Scientist: The surface this binder covers is a stretch of neighbouring helices, largely nonpolar with charged residues around the edges. It belongs to an acyl-CoA dehydrogenase from an unclassified Variovorax, and the sequence may be just one domain.

The target is: MTPKSPEAPLIEDAMLAIEQVLARVQAAAPGVLFYSPTELAKLPVEAQAVAQSAEAESYRSRPEHSAVHFCLTSACALLDVSQTLLNSPIDPSPHERERQWKQLVAHTKTAGRSAYRAALILADPQPPARKPSGVAADAQVA

The starting design, a 66-residue minibinder with three helices, is: VSFKGSSSEVDEVLEIMKKLLRSKIEKARKNGELRRPARLLEVFLEGIENGFDMEYFERVAEEVER

Here is the predicted structure of the unmutated complex.
């Protein structure tokens, strides 16, 4: 049994705060989906792909919420980094140190890429797919 | 690229992320074997606070993987 570190309450508080933010987003925009890594891991692999596609689609028509989606994804990846650090052996072998290091870097890269996507959306908040000429569909009656 | 014009929800998640990053940086510094990955966490925190430079972030990631 691994002793609980001082970071465990921080991780638990972060998870709760993320859930509270998600609840507010879903109340404001019913139909948006978000699957945490833990929830996805409980699904069969084929269902994971379907769930991820549905999640992405639920945000694609809501560009104002897409930035929040990528921030939430980044935060979940940072929780994976915290789990890696929390679960580290006290005196790891060279192999265990290498694995820790690769996991930490991999999760940090995932978190950073998702945060960057959120920043791009905030810098250029365009609606999802429009016709290249918005004139053709709505202007021709007169 | 910065997080300008963010909503209150984005701001709240960013604050959570910064708290997690600060904690991880401190833990990684205390564990000498994680000091190199701590550079990447620091660049990430800087990106959130002052604007994200993805080319620099990726370059640091490559450096810490070596």
């Amino acid at each position: 049994m691994t002793p609980k570190s001082p970071e465990a309450p921080l991780i638990e508080d972060a998870m709760l705060a993320i859930e509270q933010v998600l609840a507010r987003v879903q109340a404001a925009a019913p139909g948006v989906l978000f699957y945490s890594p833990t929830e996805l891991a409980k699904l069969p692999v084929e269902a994971q792909a379907v769930a991820q596609s549905a999640e992405a689609e639920s945000y694609r028509s809501r560009p104002e919420h897409s930035a929040v989606h990528f921030c939430l994804t980044s935060a979940c990846a940072l929780l994976d980094v915290s789990q890696t650090l929390l679960n580290s052996p006290i005196d790891p072998s060279p192999h265990e140190r290498e694995r820790q290091w690769k996991q930490l870097v991999a999760h940090t890269k995932t978190a950073g890429r998702s945060a960057y996507r959120a920043a791009l959306i905030l810098a250029d908040p365009q609606p999802p797919a429009r016709k290249p000429s918005g004139v053709a569909a709505d202007a021709q009656v007169a | 690229v910065s997080f300008k014009g963010s909503s209150s929800e984005v701001d709240e998640v960013l604050e959570i992320m910064k708290k997690l990053l600060r904690s991880k940086i401190e833990k990684a510094r205390k564990n000498g074997e994680l000091r190199r990955p701590a550079r990447l966490l620091e660049v990430f925190l800087e990106g959130i606070e002052n604007g994200f430079d993805m080319e620099y972030f990726e370059r640091v990631a490559e450096e810490v993987e070596r």

Colleague: Every structure and effect here is predicted, and none rests on a binding measurement. Each step edits the best design so far, which we call the parent.

Scientist: What happens with V10H+R36K? In the binder, V10 on helix 1 touches target A67 and V68, and R36 on helix 2 lies against target W101.

Colleague: Predicted binding is greatly reduced, and the binder can no longer be placed reliably. Histidine may be too polar or bulky for valine's site, though either edit could be responsible.

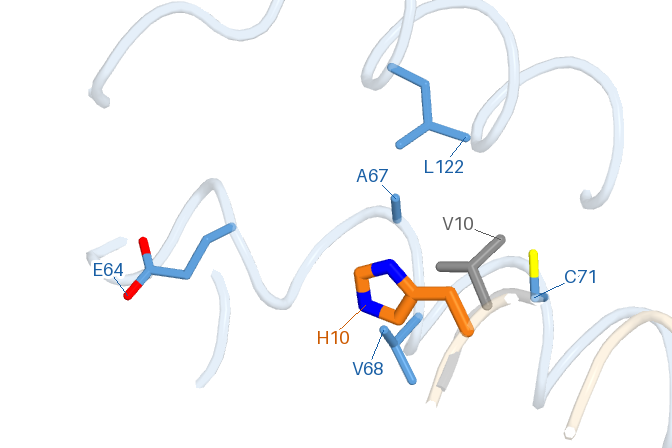
V10H is overlaid on the parent's pose near target A67, V68 and C71, with the old side chain gray, the new one orange and target residues blue. In every panel, a dashed line is a polar contact in that particular model; only those that persist from model to model count as bonds in the text.

Scientist: And V10A+R36A, at those same contacts?

Colleague: This is also expected to hurt badly, and the binding position is uncertain. Trimming both side chains probably removes useful packing.

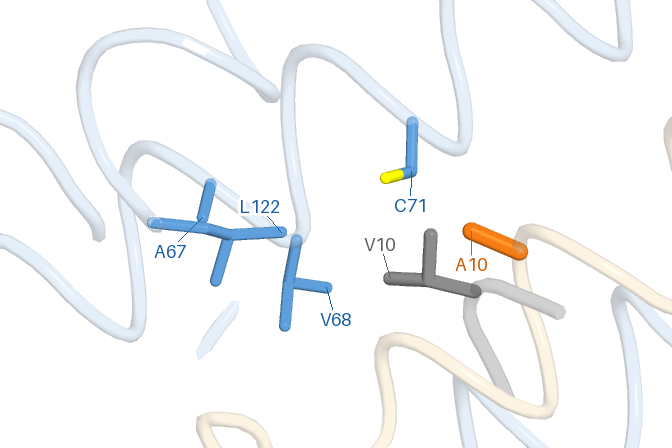
V10A is shown with target A67, V68, C71 and L122.

Scientist: What about E9R+L40W? Binder E9 rests against target V21, V25 and V68, and binder L40 against target T108.

Colleague: It is far inferior by the score, with no dependable placement. Arginine might be repelled by target R24, or tryptophan might crowd helix 2.

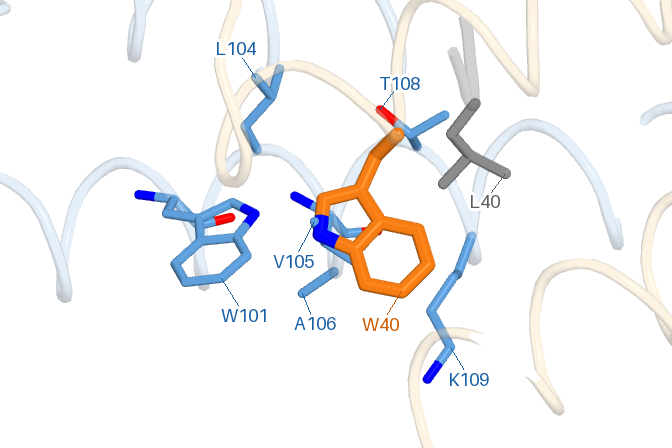
L40W is overlaid on the parent's pose near target V105, T108 and K109.

Scientist: Next is K24L+E26A, in helix 1. K24 touches target L78, V81, S82 and L85, hydrogen bonding to S82 and the L78 backbone. E26 has no lasting target contact.

Colleague: Predicted binding is improved, and this becomes the parent. L24 gives up the hydrogen bonds but still meets V81, S82 and L85, while binder K27 gains a salt bridge to target E7. Leucine plausibly avoids the cost of burying a charge on this mostly nonpolar patch, though alanine could contribute by favoring the helix.

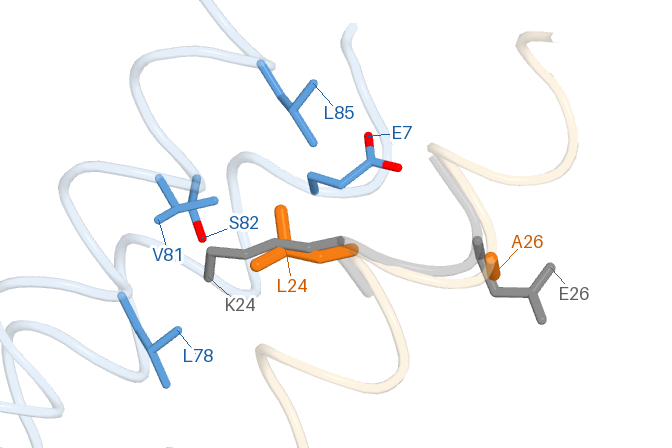
K24L+E26A is shown with target E7, L78, V81, S82 and L85.

Scientist: How does S2K+K19M fare? S2, in the binder's opening loop, only grazes target A119, as K19 does target L10.

Colleague: Predicted binding is essentially unchanged, so the parent stays. M19 settles against L10 and K2 remains marginal. The added packing may be too peripheral to matter.

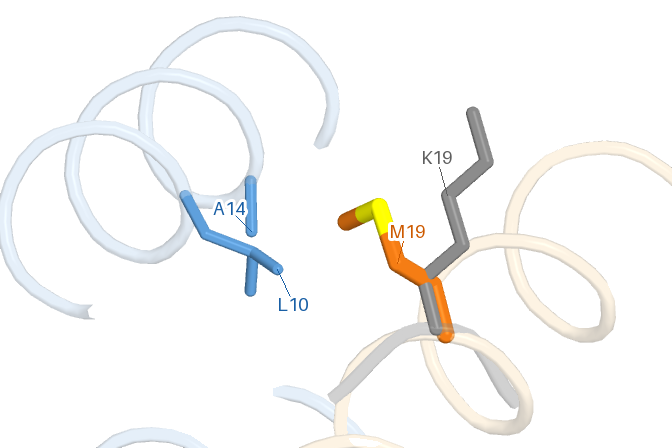
K19M is shown with target L10 and A14.

Scientist: In helix 3, what about M54D+V64F? M54 lies against target R113 and Y116, and V64 skims target W101 and V105.

Colleague: That is expected to hurt greatly. D54 keeps R113 and forms a salt bridge with target R117, but leaves Y116. F64 touches W101 and makes a backbone hydrogen bond to it. The whole binder shifts, and its opening loop loses contacts with target A115, A119 and L120, which may outweigh the gains.

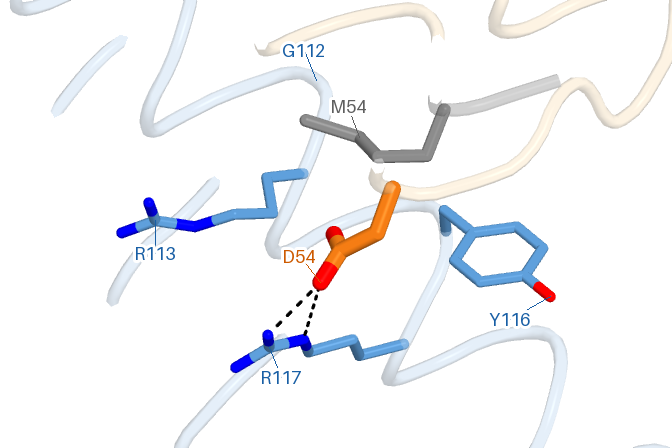
M54D is shown with target R113, Y116 and R117.

Scientist: And V1T+F44Y? Binder V1 touches target A119 and L120, while F44 in helix 2 covers target L78, A111, G112 and A115.

Colleague: It ties with the parent by the score and is not kept. T1 holds valine's contacts and adds target Y116. Y44 hydrogen bonds to target S74, but helix 1 loses some packing, possibly cancelling any benefit.

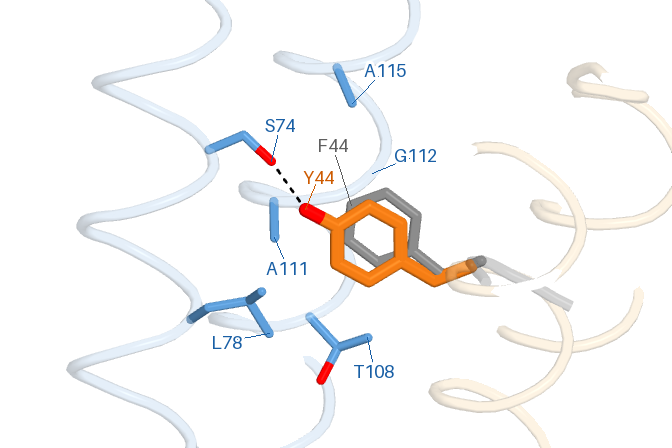
F44Y is shown with target S74, L78, A111 and G112.

Scientist: What of E33D+L40M, in helix 2? E33 forms a salt bridge with target R97, and L40 touches target T108.

Colleague: Predicted binding stays level, and the parent stands. D33 retains the bridge, and M40 reaches target V105 as well as T108. Both edits preserve the side chain's character, which probably explains the tolerance.

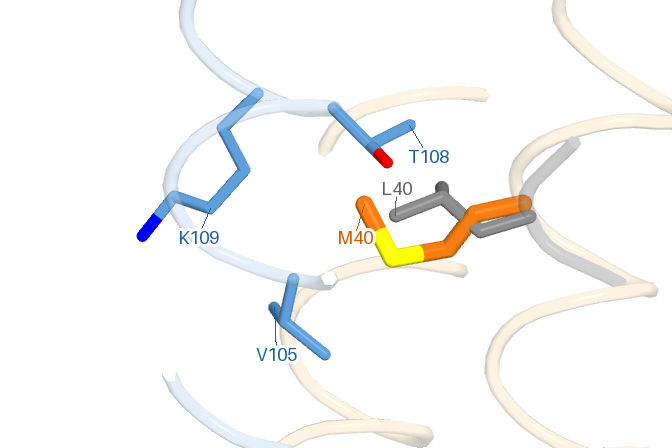
L40M is shown with target V105, T108 and K109.

Scientist: Then L41Q+E58R? Binder L41 lightly brushes target V81 and T108, and binder E58 pairs with target R113.

Colleague: Predicted binding is sharply reduced, leaving no trustworthy arrangement of the complex. Arginine would replace an attraction to R113 with repulsion, and glutamine might disturb the binder's own nonpolar packing. The two effects cannot be separated.

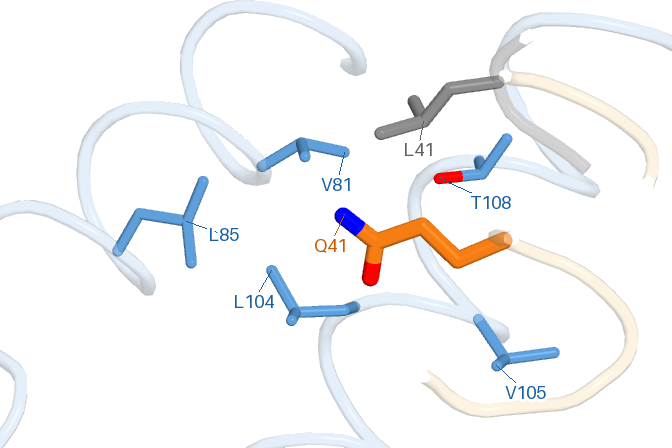
L41Q is overlaid on the parent's pose near target V81, L104 and T108.

Scientist: How about K27R+M54P? Binder K27 touches target L85 and bridges to target E7, and binder M54 meets target R113 and Y116.

Colleague: The pair is expected to make little difference and is set aside. R27 reproduces lysine's contacts, while P54 keeps only Y116. Since aspartate at 54 loses that tyrosine, nonpolar contact there may matter more than touching R113.

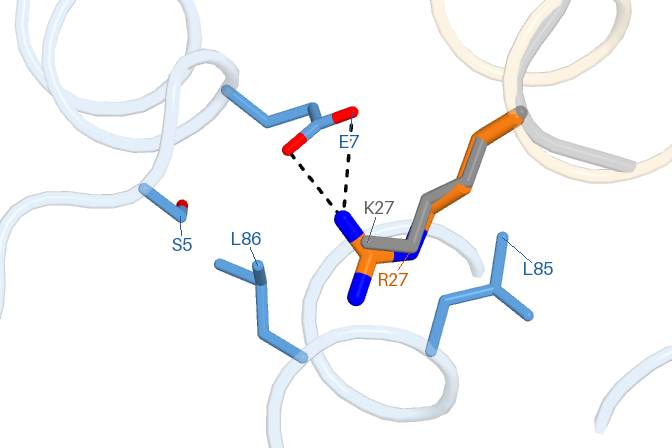
K27R is shown with target E7, L85 and L86.

Scientist: And A61Y+E65Q, in helix 3? A61 touches target K109, while E65 forms a salt bridge with that lysine and rests on target V105.

Colleague: Predicted binding is about the same, so neither is carried forward. Y61 spans V105 and K109, and Q65 loses the bridge. New packing may offset the lost charge pair.

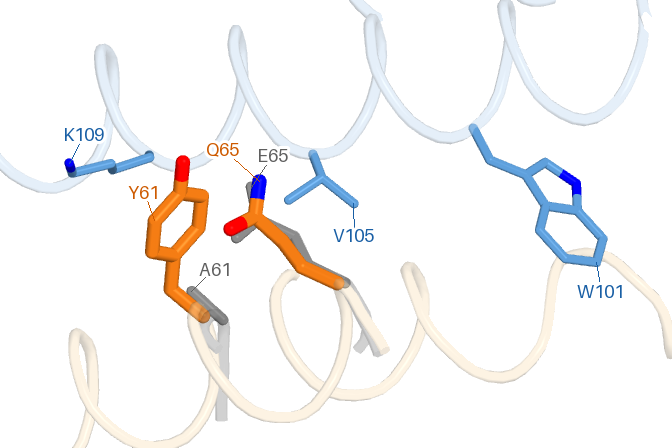
A61Y+E65Q is shown with target W101, V105 and K109.

Scientist: What does E9L+P37Y do? In this parent, E9 touches target V21, V25 and V68 and bridges to target R24. P37, in helix 2, touches target W101.

Colleague: It is expected to help, and becomes the parent. L9 lies against R24 and V68 without the bridge. Y37 reaches target V81, W101, L104 and T108, hydrogen bonding to T108. Filling that space is an appealing explanation, and replacing proline may steady the helix, but leucine could share the credit.

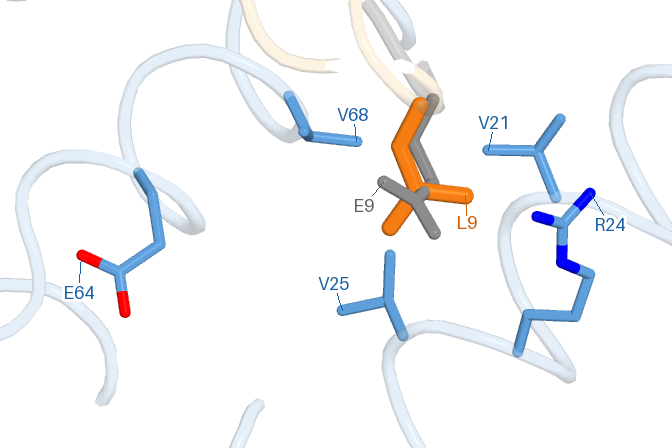
E9L is shown with target V21, R24, V25 and V68.

Scientist: Next, L34I+E65S. Binder L34 now touches target W101, and E65 still meets target V105 and K109.

Colleague: The result is even by the score, and the parent remains. I34 keeps W101 and adds target L85, while S65 loses the salt bridge. As with glutamine there, the bridge looks dispensable.

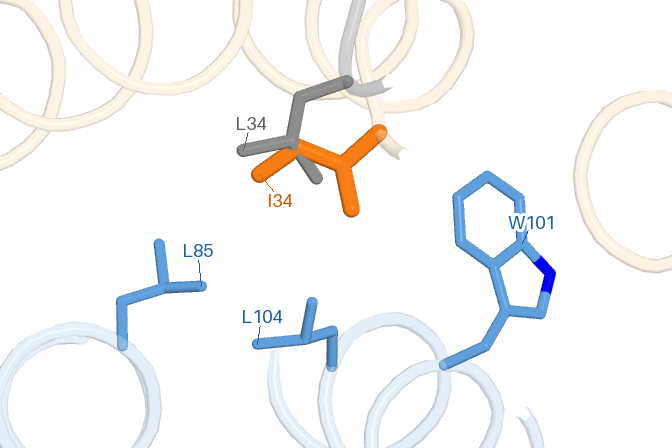
L34I is shown with target L85, W101 and L104.

Scientist: What about L9A+E33Y? Binder L9 contacts target R24 and V68, and binder E33 pairs with target R97.

Colleague: Predicted binding hardly moves, so neither is adopted. A9 keeps V68. Y33 trades the salt bridge for packing against target P92 and R97 and a hydrogen bond to target Q100. Position 9 apparently needs little bulk, unless tyrosine compensates.

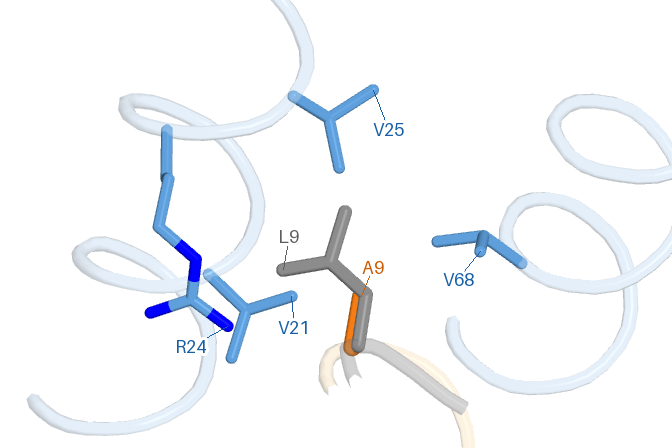
L9A is shown with target V21, R24, V25 and V68.

Scientist: And V1A+E12Q? Binder V1 sits against target Y116, A119 and L120, and E12 in helix 1 bridges to target R24.

Colleague: This is expected to be neutral, leaving the parent in place. A1 has no persistent contact, and Q12 hydrogen bonds to R24. The terminal valine seems to contribute little.

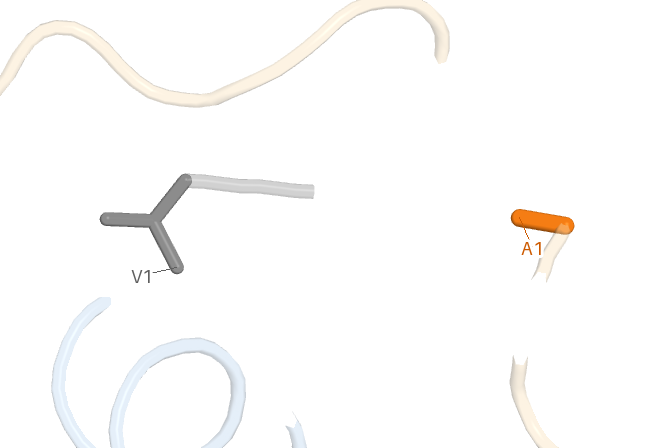
V1A is shown with the old binder overlaid on the new pose and no target residue near enough to draw.

Scientist: Then V1E+L21F? V1 has those same contacts, and L21 in helix 1 touches target L78.

Colleague: It is much inferior by the score. E1 makes no steady contact, F21 still meets L78, and binder F3 moves from target A115, A118 and A119 to target E64 and P125. Alanine at position 1 also loses its contacts, so the likelier causes are the new charge or crowding by F21.

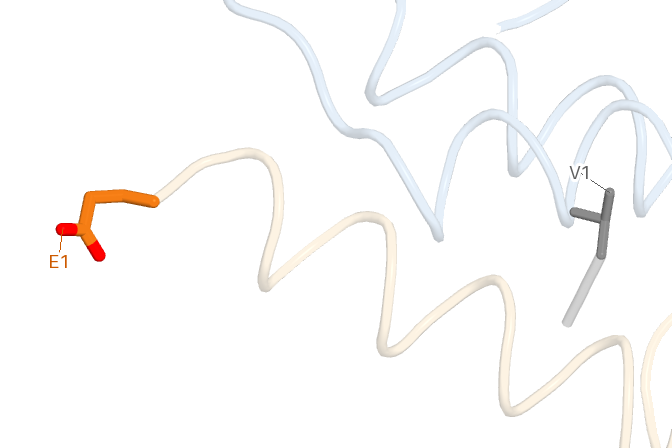
V1E is shown with the old binder overlaid on the new pose and no target residue within drawing range.

Scientist: How does S23A+F44V do? Binder S23 only skims target E7 and L10, and F44 covers target L78, A111, G112 and A115.

Colleague: It is superior by the score and becomes the parent. A23 rests on L10, and V44 keeps only G112. Binder L20 and L24 gain target I11, though helix 1 loses other contacts. A smaller residue at 44 may let the helices settle differently, or alanine may suit the helix and L10 better than serine.

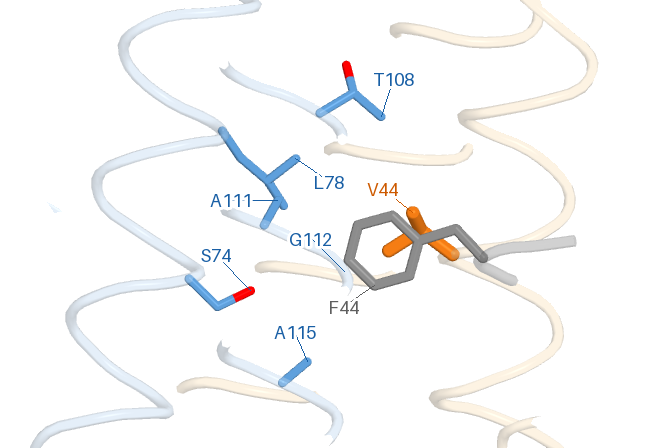
F44V is shown with target L78, A111, G112 and A115.

Scientist: What about L24V+R36Q? Binder L24 touches target I11, V81 and S82, and R36 lies along target W101.

Colleague: Predicted binding is reduced. V24 exchanges I11 for target L85, Q36 scarcely reaches W101, and binder A26 and K30 lose packing against target E7. Shorter reach at either edited position could explain it, as could valine's weaker helix preference.

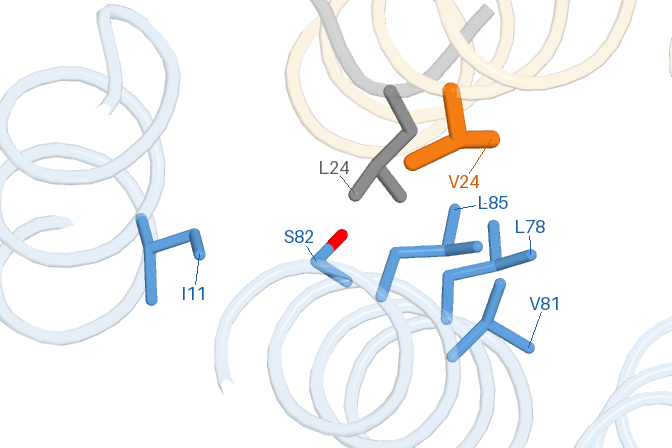
L24V is shown with target I11, V81, S82 and L85.

Scientist: And L9E+V64K? Binder L9 now just brushes target V21, R24, V25 and V68. V64 touches target W101 and makes a backbone hydrogen bond to it.

Colleague: That is expected to hurt. E9 contacts V21 and V68, and K64 keeps both W101 interactions and adds target V105. These local contacts do not explain the decline, though charge beside valines may be costly, and binder L20 and L24 lose some packing.

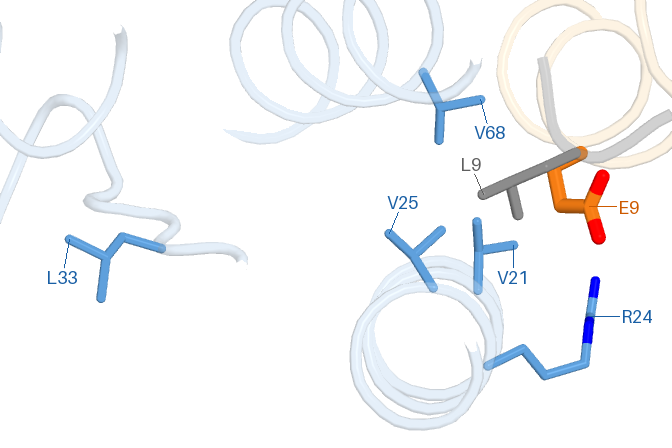
L9E is shown with target V21, R24, V25 and V68.

Scientist: Which design comes out best overall?

Colleague: The one carrying E9L+S23A+K24L+E26A+P37Y+F44V. Its predicted binding is greatly improved over the start, and its interface is modelled with confidence.

Its sequence is: VSFKGSSSLVDEVLEIMKKLLRALIAKARKNGELRRYARLLEVVLEGIENGFDMEYFERVAEEVER

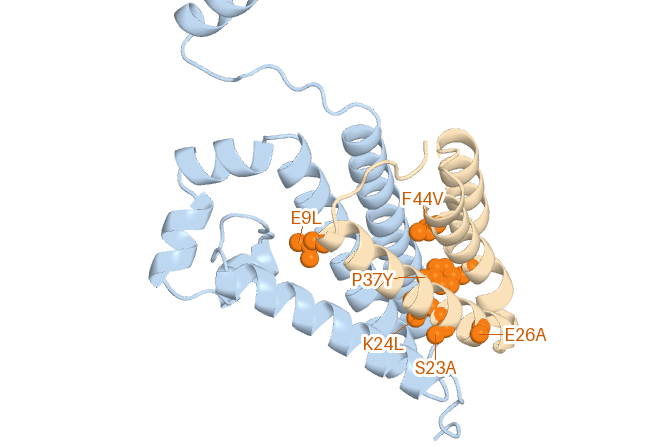
The final complex shows the target in pale blue and the binder in pale orange, with side chains that differ from the start as orange spheres.

Scientist: So what does this target want from a binder?

Colleague: The predictions favor a broad nonpolar face. On binder helix 1, V10, V13, I16, M17, L20, L21 and L24 cover the target helices running from I11 to I18 and V68 to S82. Binder F3, F52, M54 and F57 cover the target between K109 and L122. Leucine at binder position 24, tyrosine at 37, and small residues at 23 and 44 are favored, with alanine at 26 and an uncharged residue at 9, although paired edits leave individual credit uncertain.

Around the rim, binder E12, K30, E33, E58 and E65 meet opposite charges, and positions 12, 33 and 65 tolerate neutral replacements. With the same caution about pairs, the predictions favor keeping binder V10 and R36, and avoiding positive charge at 58, negative charge at 1 or 54, lysine at 64, a polar residue at 41, and large rings at 21, 40 or 64.